Interviewer: The target is mRNA interferase: MSSKIFSKEGKTQSIPREGDIWLVKFEKLKEFSKPYRPCLVVSNDFQNEFDDKIVVVPTTTDDIEDIQPFEVFIENTPETGLDFPSKLLCNYPHTIYKKLRLADKQCLGIVSPEIMKKVKKALKIVLNLEN

The starting antibody Fv, numbered sequentially along each chain, is: VH: QVQLQQSGAELVKPGASVKLSCKASGYTFTPRRMYWVKQRPGQGLEWIGEILPVDGETNFNEKFKSKATLTVDKSSSTAYMQLSSLTSEDSAVYYCTRGAGFDYWGQGTLVTVSA VL: DIQMTQSPASLSVSVGETVTITCRASENVKLFFAWYQQKQGKSPQLLVYAASKLADGVPSRFSGSGSGTQYSLKINSLQSEDFGSYYCQHYYKDTATFGGGTKLEIK

Co-folded model of the target and the binder:
């Protein structure tokens, strides 16, 4: 099973949960122009707790008026913790290492169950899944 | 409870520098951008710049790039703004503010530049 | 830079009236738009974010509207506590600019 999430300084990083928004550090010279980006955790909570890796969906502030079936609009609210109106790019899921890529000890916020329902619908489209 | 506590008023001479502080509490500091705003007496609000505490990334209003320096101390959840080469035009109240559409504001720090 | 033109600069009105304050942006700022109230001697307070969403605790007599380059703040049935200054703001493309402000005086 995966290792526990612990800080070297003795402070424990919170376990990411499905529906959390976390600030995520991406590598330089990747397809992202900015090194940090808020992302939604879409992997299940068994994986989120027990694996070293989780699956996230990034946000963007680009073209937020133009929402494709594989995208979900998300508001900047106290609950989401986003600074800007954004959309979730469900067509770009990423597997990331928790200890390397989660930028802080806690998430920025959480999305509503209604948003998660839209995200799951978008992921079904992206991954060509049937109900 | 989110709170931004700013340092006290400053009386300084022209040509000097001043460093203002903004201590954050009640939320997770490092992943949230901190913004700085200037307001001269009887005048409107001017955005100075912003900083992302996790890595110190900054973005400035062009007008303030040579005037202001933004830093953070992550261990104390404190943002700093240093203003250099002060003139009477720098006499103002300076605010720190956070969040989506600037939802929380510090109480402001009055800086008075006087010979 | 995106210019913000706010009007009127001042307005003298009576309790119970309806007022509208407008802002024009020099380019499309989409949903990256906010309104603030500032009482004398106090910090600004967020009223509206994302062009039309009321911040927590803001009375429903306030409403924001607009898109693109034209935005408005409307105050229905003005109350005595609504006296103060109002500012529009865009926060589009990693920049921010405030409008020049509107001083709302109670007659």
């Amino acid at each position: 099973m995966s290792s526990k999430i612990f800080s070297k300084e003795g402070k424990t990083q919170s376990i990411p949960r499905e529906g959390d928004i976390w600030l995520v550090k991406f590598e330089k010279l990747k397809e992202f122009s900015k090194p940090y980006r808020p992302c939604l955790v879409v992997s299940n909570d068994f994986q989120n707790e027990f694996d070293d890796k989780i699956v996230v969906v990034p946000t963007t502030t680009d073209d937020i008026e133009d929402i494709q079936p594989f995208e979900v609009f998300i508001e900047n609210t106290p609950e989401t913790g986003l600074d800007f109106p954004s959309k979730l790019l469900c067509n770009y899921p990423h597997t990331i290492y928790k200890k390397l890529r989660l930028a802080d000890k806690q998430c920025l916020g959480i999305v509503s169950p209604e948003i998660m329902k839209k995200v799951k619908k978008a992921l079904k489209i992206v991954l060509n899944l049937e109900n | 409870q989110v709170q931004l506590q700013q340092s006290g008023a400053e009386l300084v001479k022209p040509g000097a520098s001043v460093k203002l502080s903004c201590k954050a509490s009640g939320y997770t500091f490092t992943p949230r951008r901190m913004y700085w705003v200037k307001q001269r007496p009887g005048q409107g609000l001017e955005w100075i710049g912003e900083i992302l505490p996790v890595d110190g990334e900054t973005n400035f209003n062009e007008k303030f790039k040579s005037k202001a320096t933004l830093t953070v101390d992550k261990s104390s959840s404190t943002a700093y703004m240093q203003l250099s080469s002060l003139t009477s035009e720098d006499s103002a109240v300076y605010y720190c503010t956070r969040g989506a559409g600037f939802d929380y504001w510090g109480q402001g720090t009055l800086v008075t530049v006087s010979a | 830079d995106i210019q913000m033109t706010q009007s009127p600069a001042s307005l003298s009105v009576s309790v119970g009236e309806t007022v509208t304050i407008t802002c024009r942006a020099s380019e499309n700022v989409k949903l990256f738009f906010a309104w603030y109230q500032q009482k004398q001697g106090k910090s600004p307070q967020l009223l509206v974010y994302a062009a039309s969403k009321l911040a927590d605790g803001v009375p429903s007599r306030f409403s924001g509207s607009g898109s693109g380059t034209q935005y408005s703040l409307k105050i229905n049935s003005l109350q005595s506590e609504d006296f103060g200054s109002y500012y529009c703001q865009h926060y589009y493309k990693d920049t921010a600019t405030f409008g020049g402000g509107t001083k709302l005086e109670i007659k």

Designer: Every structure and outcome here is computed, by comparing predicted interfaces, rather than measured.

Interviewer: Is binding worse or better with heavy-chain Leu52→Ile/Val54→Ile/Gly101→Ser?

Designer: Far worse, as predicted. Heavy-chain Leu52 and Val54 rest against target Tyr36, with Val54 also reaching target Ala103, while heavy-chain Gly101 grazes target Asn76. Isoleucine stays hydrophobic, so shape may be the problem, but the variant has no reliable pose to inspect.

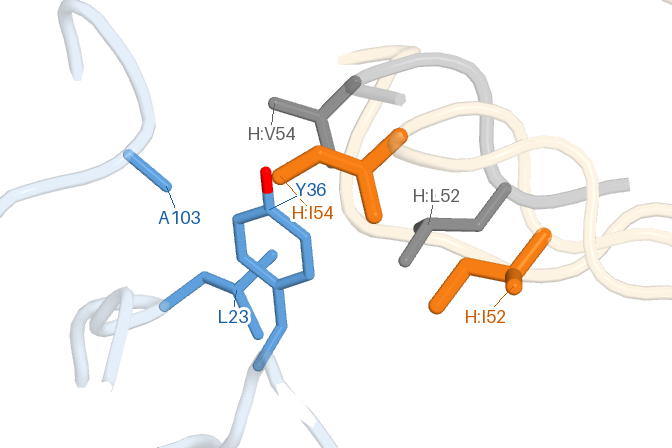
Heavy-chain Leu52→Ile/Val54→Ile, with old side chains gray, new ones orange, and target Leu23, Tyr36 and Ala103 blue. The close-ups each come from a single predicted structure, whose polar contacts are dashed; the description keeps to bonds found in a majority of the models.

Interviewer: Would heavy-chain Pro31→Asn/Arg32→Asn with light-chain Lys30→His mature affinity?

Designer: No, predicted affinity erodes sharply. Heavy-chain Pro31 contacts target Leu23, Asp104 and Leu108, heavy-chain Arg32 shares that last contact, and light-chain Lys30 brushes target Glu65. Asparagines may suit the leucine patch poorly, though their placement is uncertain.

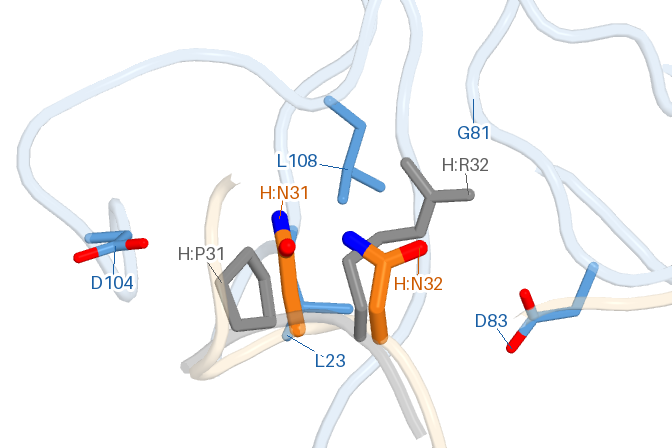
Heavy-chain Pro31→Asn/Arg32→Asn, overlaid on the parent pose near target Leu23, Asp104 and Leu108.

Interviewer: Is binding gained or reduced with heavy-chain Asp55→Trp and light-chain Ala50→Gly/Tyr91→Lys?

Designer: Greatly reduced in the model, with no dependable pose. Heavy-chain Asp55 sits against target Tyr36. Light-chain Tyr91 covers target Phe84 and Pro85, and light-chain Ala50 skims that proline. Tryptophan's bulk or lysine's charge beside nonpolar rings could be responsible.

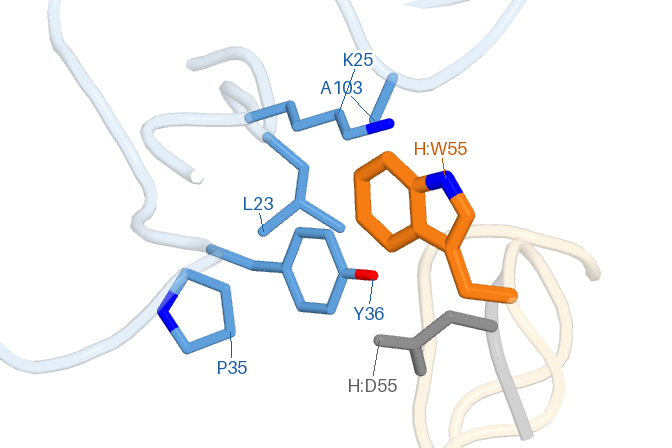
Heavy-chain Asp55→Trp near target Lys25, Pro35 and Tyr36.

Interviewer: Is heavy-chain Arg33→Phe/Leu52→Phe/Ala100→Ile an improvement or a regression over the parent sequence?

Designer: A predicted regression. Heavy-chain Arg33 and Ala100 lightly touch target Asp83, while heavy-chain Leu52 meets target Tyr36. The new contacts are unresolved, but surrounding an acid with hydrophobic groups may be costly.

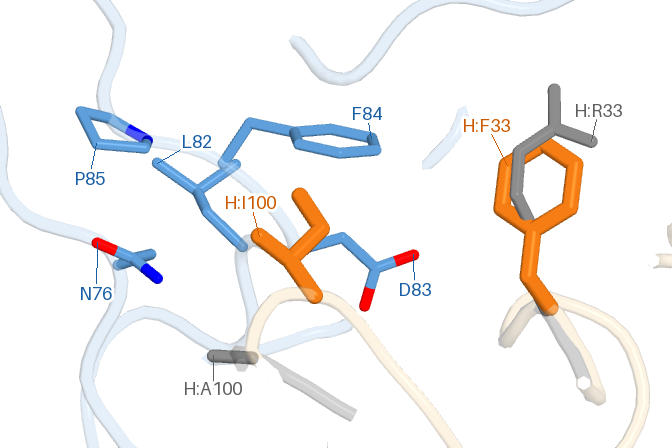
Heavy-chain Arg33→Phe/Ala100→Ile, overlaid on the parent pose near target Asn76, Leu82 and Asp83.

Interviewer: Is binding worse or better with heavy-chain Arg33→Gly alone?

Designer: Predicted to be worse, and the pose becomes uncertain. This step isolates the arginine. Although its contact with target Asp83 is marginal, its positive charge may complement that acid; glycine could also loosen the loop.

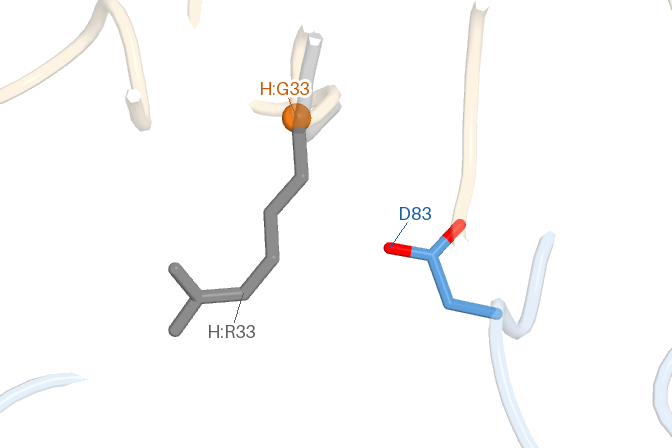
Heavy-chain Arg33→Gly, overlaid on the parent pose beside target Asp83.

Interviewer: Would heavy-chain Arg33→Ser with light-chain Phe32→Met be affinity-maturing?

Designer: No, modelled affinity falls, without a trustworthy pose. The charge near target Asp83 disappears again, along with the light-chain ring lying against target Thr61, Ile64 and Pro85. Either loss could matter.

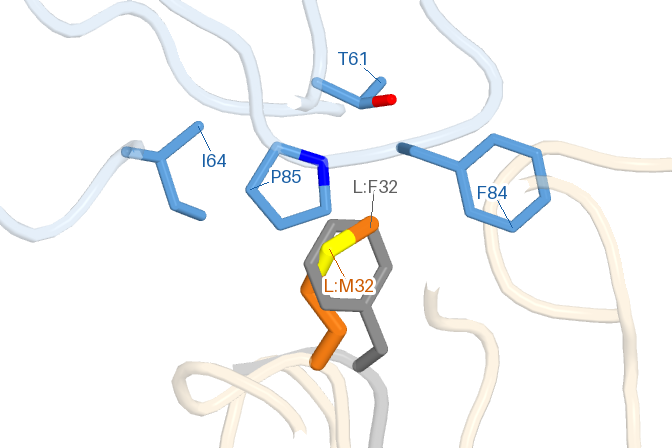
Light-chain Phe32→Met among target Thr61, Ile64, Phe84 and Pro85.

Interviewer: Is binding gained or reduced with heavy-chain Ala100→Asp and light-chain Leu31→Met/Tyr49→His?

Designer: Reduced, by prediction. Light-chain Leu31 and Tyr49 only graze target Ile64 and Asn76, respectively. Heavy-chain Ala100 lies near target Asp83, so an aspartate might be repelled, although the variant cannot be placed confidently.

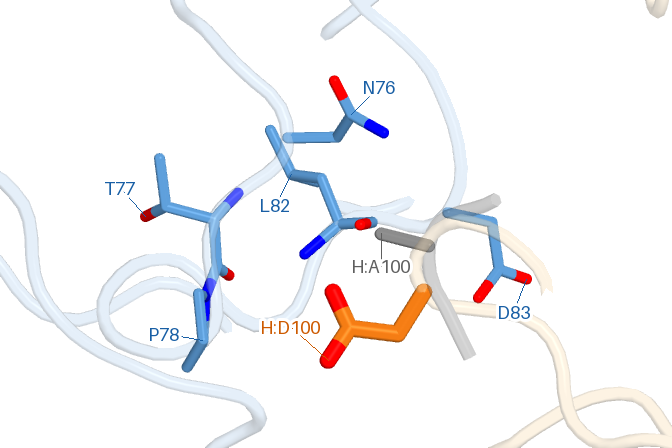
Heavy-chain Ala100→Asp near target Asn76, Leu82 and Asp83.

Interviewer: Is light-chain Tyr49→Trp/Lys53→Gln/Tyr91→Arg an improvement or a regression?

Designer: A large computed regression, with no settled pose. Light-chain Lys53 forms a salt bridge with target Glu75 that neutral glutamine cannot keep. Arginine replaces the ring against target Phe84 and Pro85, and tryptophan adds bulk near target Asn76. Their effects cannot be separated.

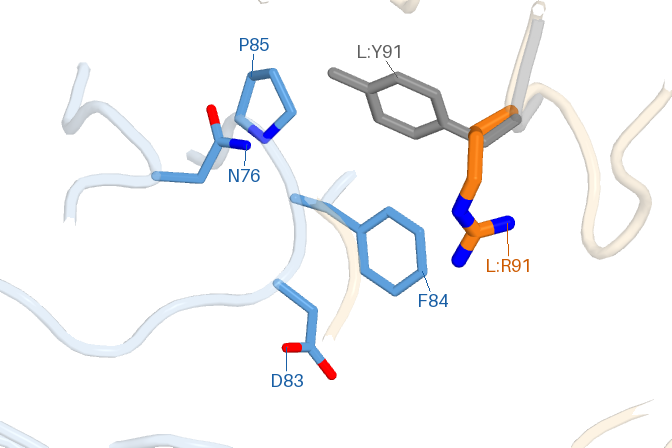
Light-chain Tyr91→Arg, overlaid on the parent pose near target Phe84 and Pro85.

Interviewer: Is binding worse or better with light-chain Lys30→Ser/Leu31→Ile?

Designer: Better in the prediction, so both enter the parent sequence. Serine, like lysine, just brushes target Glu65, and isoleucine loses leucine's faint contact with target Ile64. Elsewhere, heavy-chain Arg32 gains a hydrogen bond to the backbone of target Pro78. The local contacts don't explain the gain.

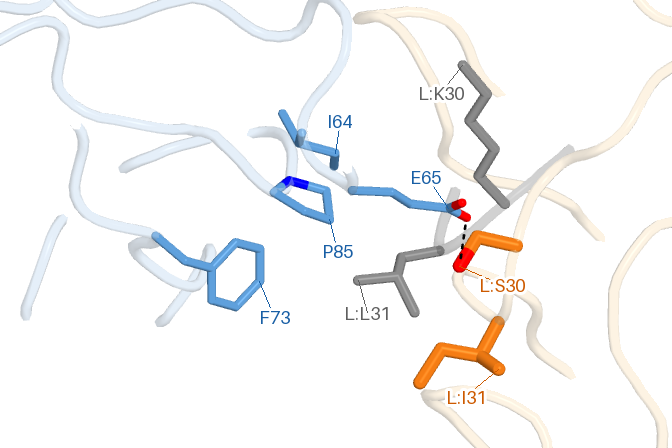
Light-chain Lys30→Ser/Leu31→Ile near target Ile64, Glu65, Phe73 and Pro85.

Interviewer: Would heavy-chain Val54→Ile/Asp55→Ile with light-chain Asp94→Gly mature affinity?

Designer: No, expected affinity drops steeply. In the new parent sequence, heavy-chain Val54 meets target Asp104 and heavy-chain Asp55 hydrogen-bonds to target Tyr36. Light-chain Asp94 forms a salt bridge with target Lys34 and touches target Phe84. Removing both carboxylates may explain why no reliable pose emerges.

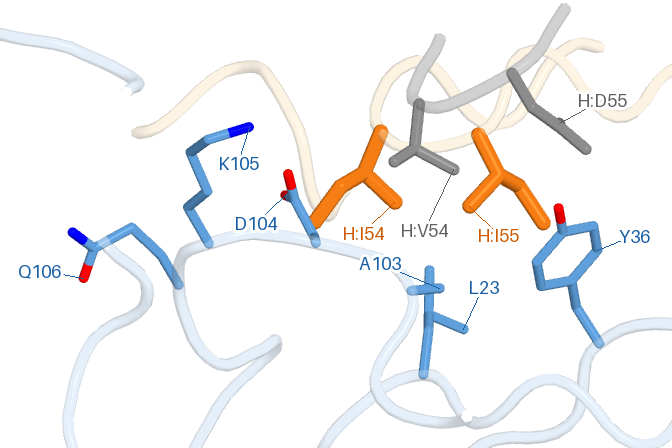
Heavy-chain Val54→Ile/Asp55→Ile, overlaid on the parent pose near target Tyr36 and Asp104.

Interviewer: Is binding gained or reduced with heavy-chain Arg33→Ile?

Designer: Strongly reduced in the model, leaving the pose unresolved. Since isoleucine fails as well as glycine, loop flexibility alone is an unlikely explanation. Arginine's charge and reach toward target Asp83 fit both results.

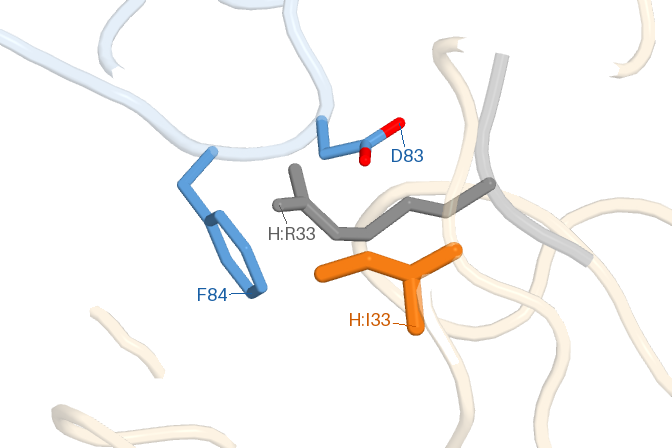
Heavy-chain Arg33→Ile beside target Asp83 and Phe84.

Interviewer: Is heavy-chain Arg33→His/Gly99→Ile an improvement or a regression?

Designer: A predicted regression, with uncertain new contacts. Both original residues skim target Asp83. Histidine is shorter than arginine and mostly neutral, so it may be a poor replacement, though this step doesn't isolate it.

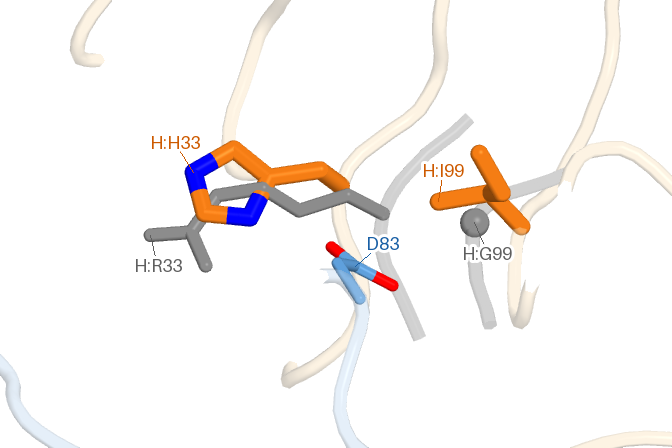
Heavy-chain Arg33→His/Gly99→Ile beside target Asp83.

Interviewer: Is binding worse or better with heavy-chain Asp55→Thr/Ala100→Leu and light-chain Asp94→Trp?

Designer: Far worse, as modelled, and no pose is convincing. The aspartates that engage target Tyr36 and Lys34 are removed again. Heavy-chain Ala100 nestles against target Gly81 and hydrogen-bonds through its backbone to target Asp83, an arrangement leucine might crowd.

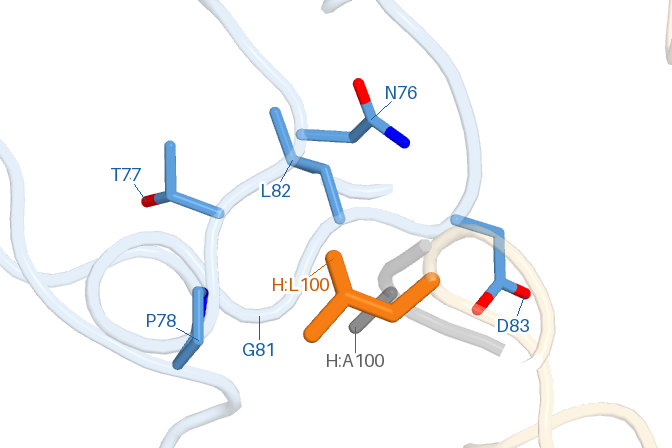
Heavy-chain Ala100→Leu near target Gly81, Leu82 and Asp83.

Interviewer: Would heavy-chain Pro31→Gly/Arg32→His/Leu52→Phe be affinity-maturing?

Designer: Yes, predicted affinity rises, and all three carry forward. Glycine largely gives up proline's packing against target Asp104 and Leu108. Histidine trades arginine's hydrogen bonds to the target backbone at Pro78 and Leu108 for packing against target Gly81 and Asp83, plus a hydrogen bond to that acid. Phenylalanine keeps leucine's contact with target Leu23 but leaves target Tyr36.

The pose also shifts. Heavy-chain Arg33 now bonds through its backbone to target Asp83 and contacts target Phe84, while heavy-chain Val54 reaches target Leu23. Heavy-chain Tyr35 and Asp55 lose their hydrogen bonds to target Asp83 and Tyr36, respectively. The rearrangement around that acid may help, but no single substitution can take the credit.

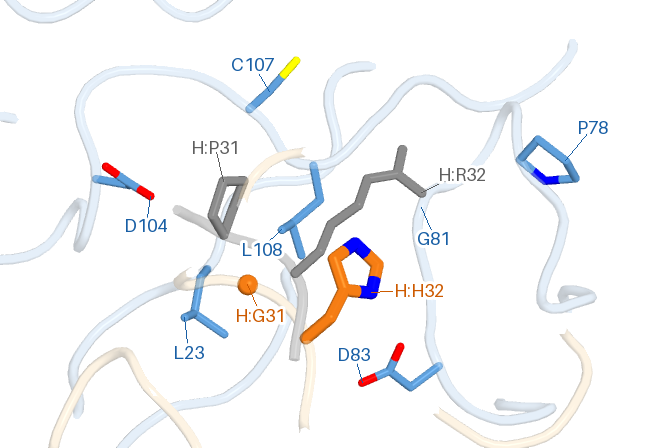
Heavy-chain Pro31→Gly/Arg32→His near target Gly81, Asp83, Asp104 and Leu108.

Interviewer: Is binding gained or reduced with heavy-chain Gly99→Ile and light-chain Tyr91→Gln/Ala96→Ser?

Designer: Gained, by prediction, and all three join the parent sequence. Where glycine only grazes target Asp83, isoleucine presses against target Phe84. Light-chain Gln91 retains little of tyrosine's contact with that ring, and heavy-chain Arg33 loses its own, so isoleucine may take over their role. Light-chain position 96 makes no consistent contact either way. The same isoleucine appears in the losing heavy-chain Arg33→His pairing, suggesting that context matters.

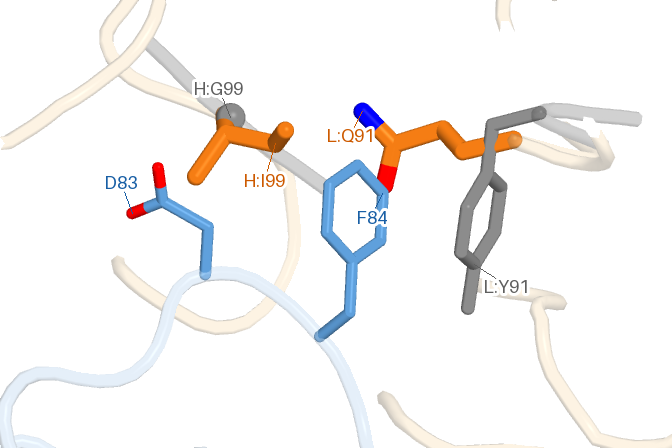
Heavy-chain Gly99→Ile and light-chain Tyr91→Gln beside target Asp83 and Phe84.

Interviewer: Is heavy-chain Phe102→Asn an improvement or a regression?

Designer: A predicted improvement, and it is kept. Phenylalanine spans target Thr77, Pro78, Gly81 and Leu82, whereas asparagine retains only the proline contact. Meanwhile, heavy-chain Arg33 gains a salt bridge with target Asp83 and regains target Phe84. The smaller, polar side chain may let this target loop settle closer to the arginine.

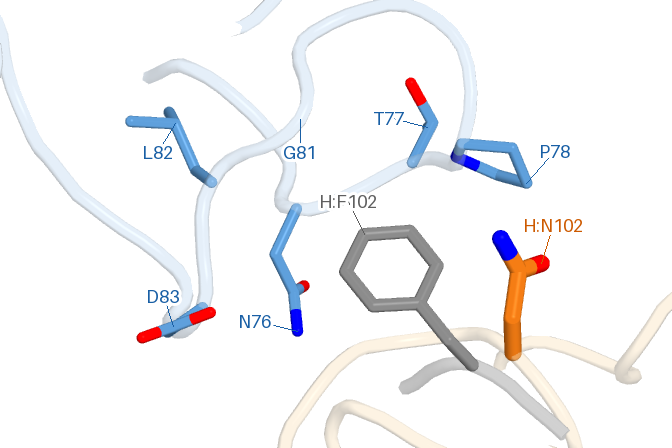
Heavy-chain Phe102→Asn near target Thr77, Pro78, Gly81 and Leu82.

Interviewer: Which design is best overall?

Designer: This one, predicted to bind far better than the start: VH: QVQLQQSGAELVKPGASVKLSCKASGYTFTGHRMYWVKQRPGQGLEWIGEIFPVDGETNFNEKFKSKATLTVDKSSSTAYMQLSSLTSEDSAVYYCTRIAGNDYWGQGTLVTVSA VL: DIQMTQSPASLSVSVGETVTITCRASENVSIFFAWYQQKQGKSPQLLVYAASKLADGVPSRFSGSGSGTQYSLKINSLQSEDFGSYYCQHQYKDTSTFGGGTKLEIK

It carries heavy-chain Pro31→Gly/Arg32→His/Leu52→Phe/Gly99→Ile/Phe102→Asn and light-chain Lys30→Ser/Leu31→Ile/Tyr91→Gln/Ala96→Ser, and its interface is modelled with confidence.

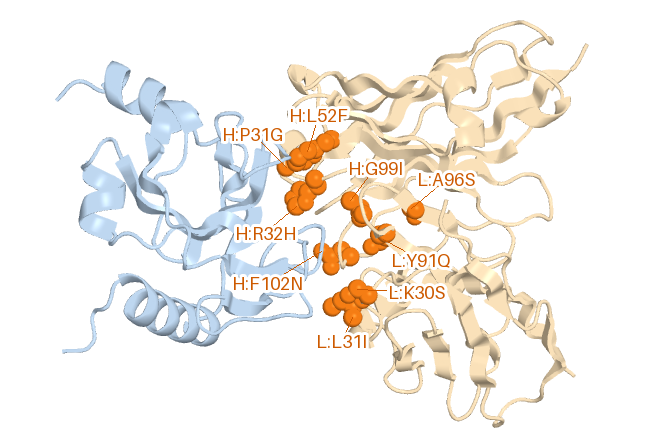
The final complex, with the target pale blue, the binder pale orange and substituted side chains as orange spheres.

Interviewer: What does this target want from a binder?

Designer: The predictions favor polar partners for target Asp83, supplied by heavy-chain His32 and Arg33, and asparagine over phenylalanine at heavy-chain 102. They also favor hydrophobic cover on two patches: heavy-chain Phe52 and Val54 over the target's Leu23 and Tyr36 region, and light-chain Ile31 and Phe32 over target Ile64, Phe73, Phe84 and Pro85.

Around these, heavy-chain Glu57 and light-chain Asp94 pair with target Lys34, and light-chain Lys53 with target Glu75. Small hydroxyl-bearing residues add hydrogen bonds: heavy-chain Thr28 and Thr30 to target Gln106 and Asp104, and light-chain Ser30 to target Glu65.

The clearest thing to avoid is replacing heavy-chain Arg33. The predictions also disfavor enlarging heavy-chain Ala100 or removing the charges of heavy-chain Asp55 and light-chain Lys53 and Asp94, though that evidence comes only from combined substitutions.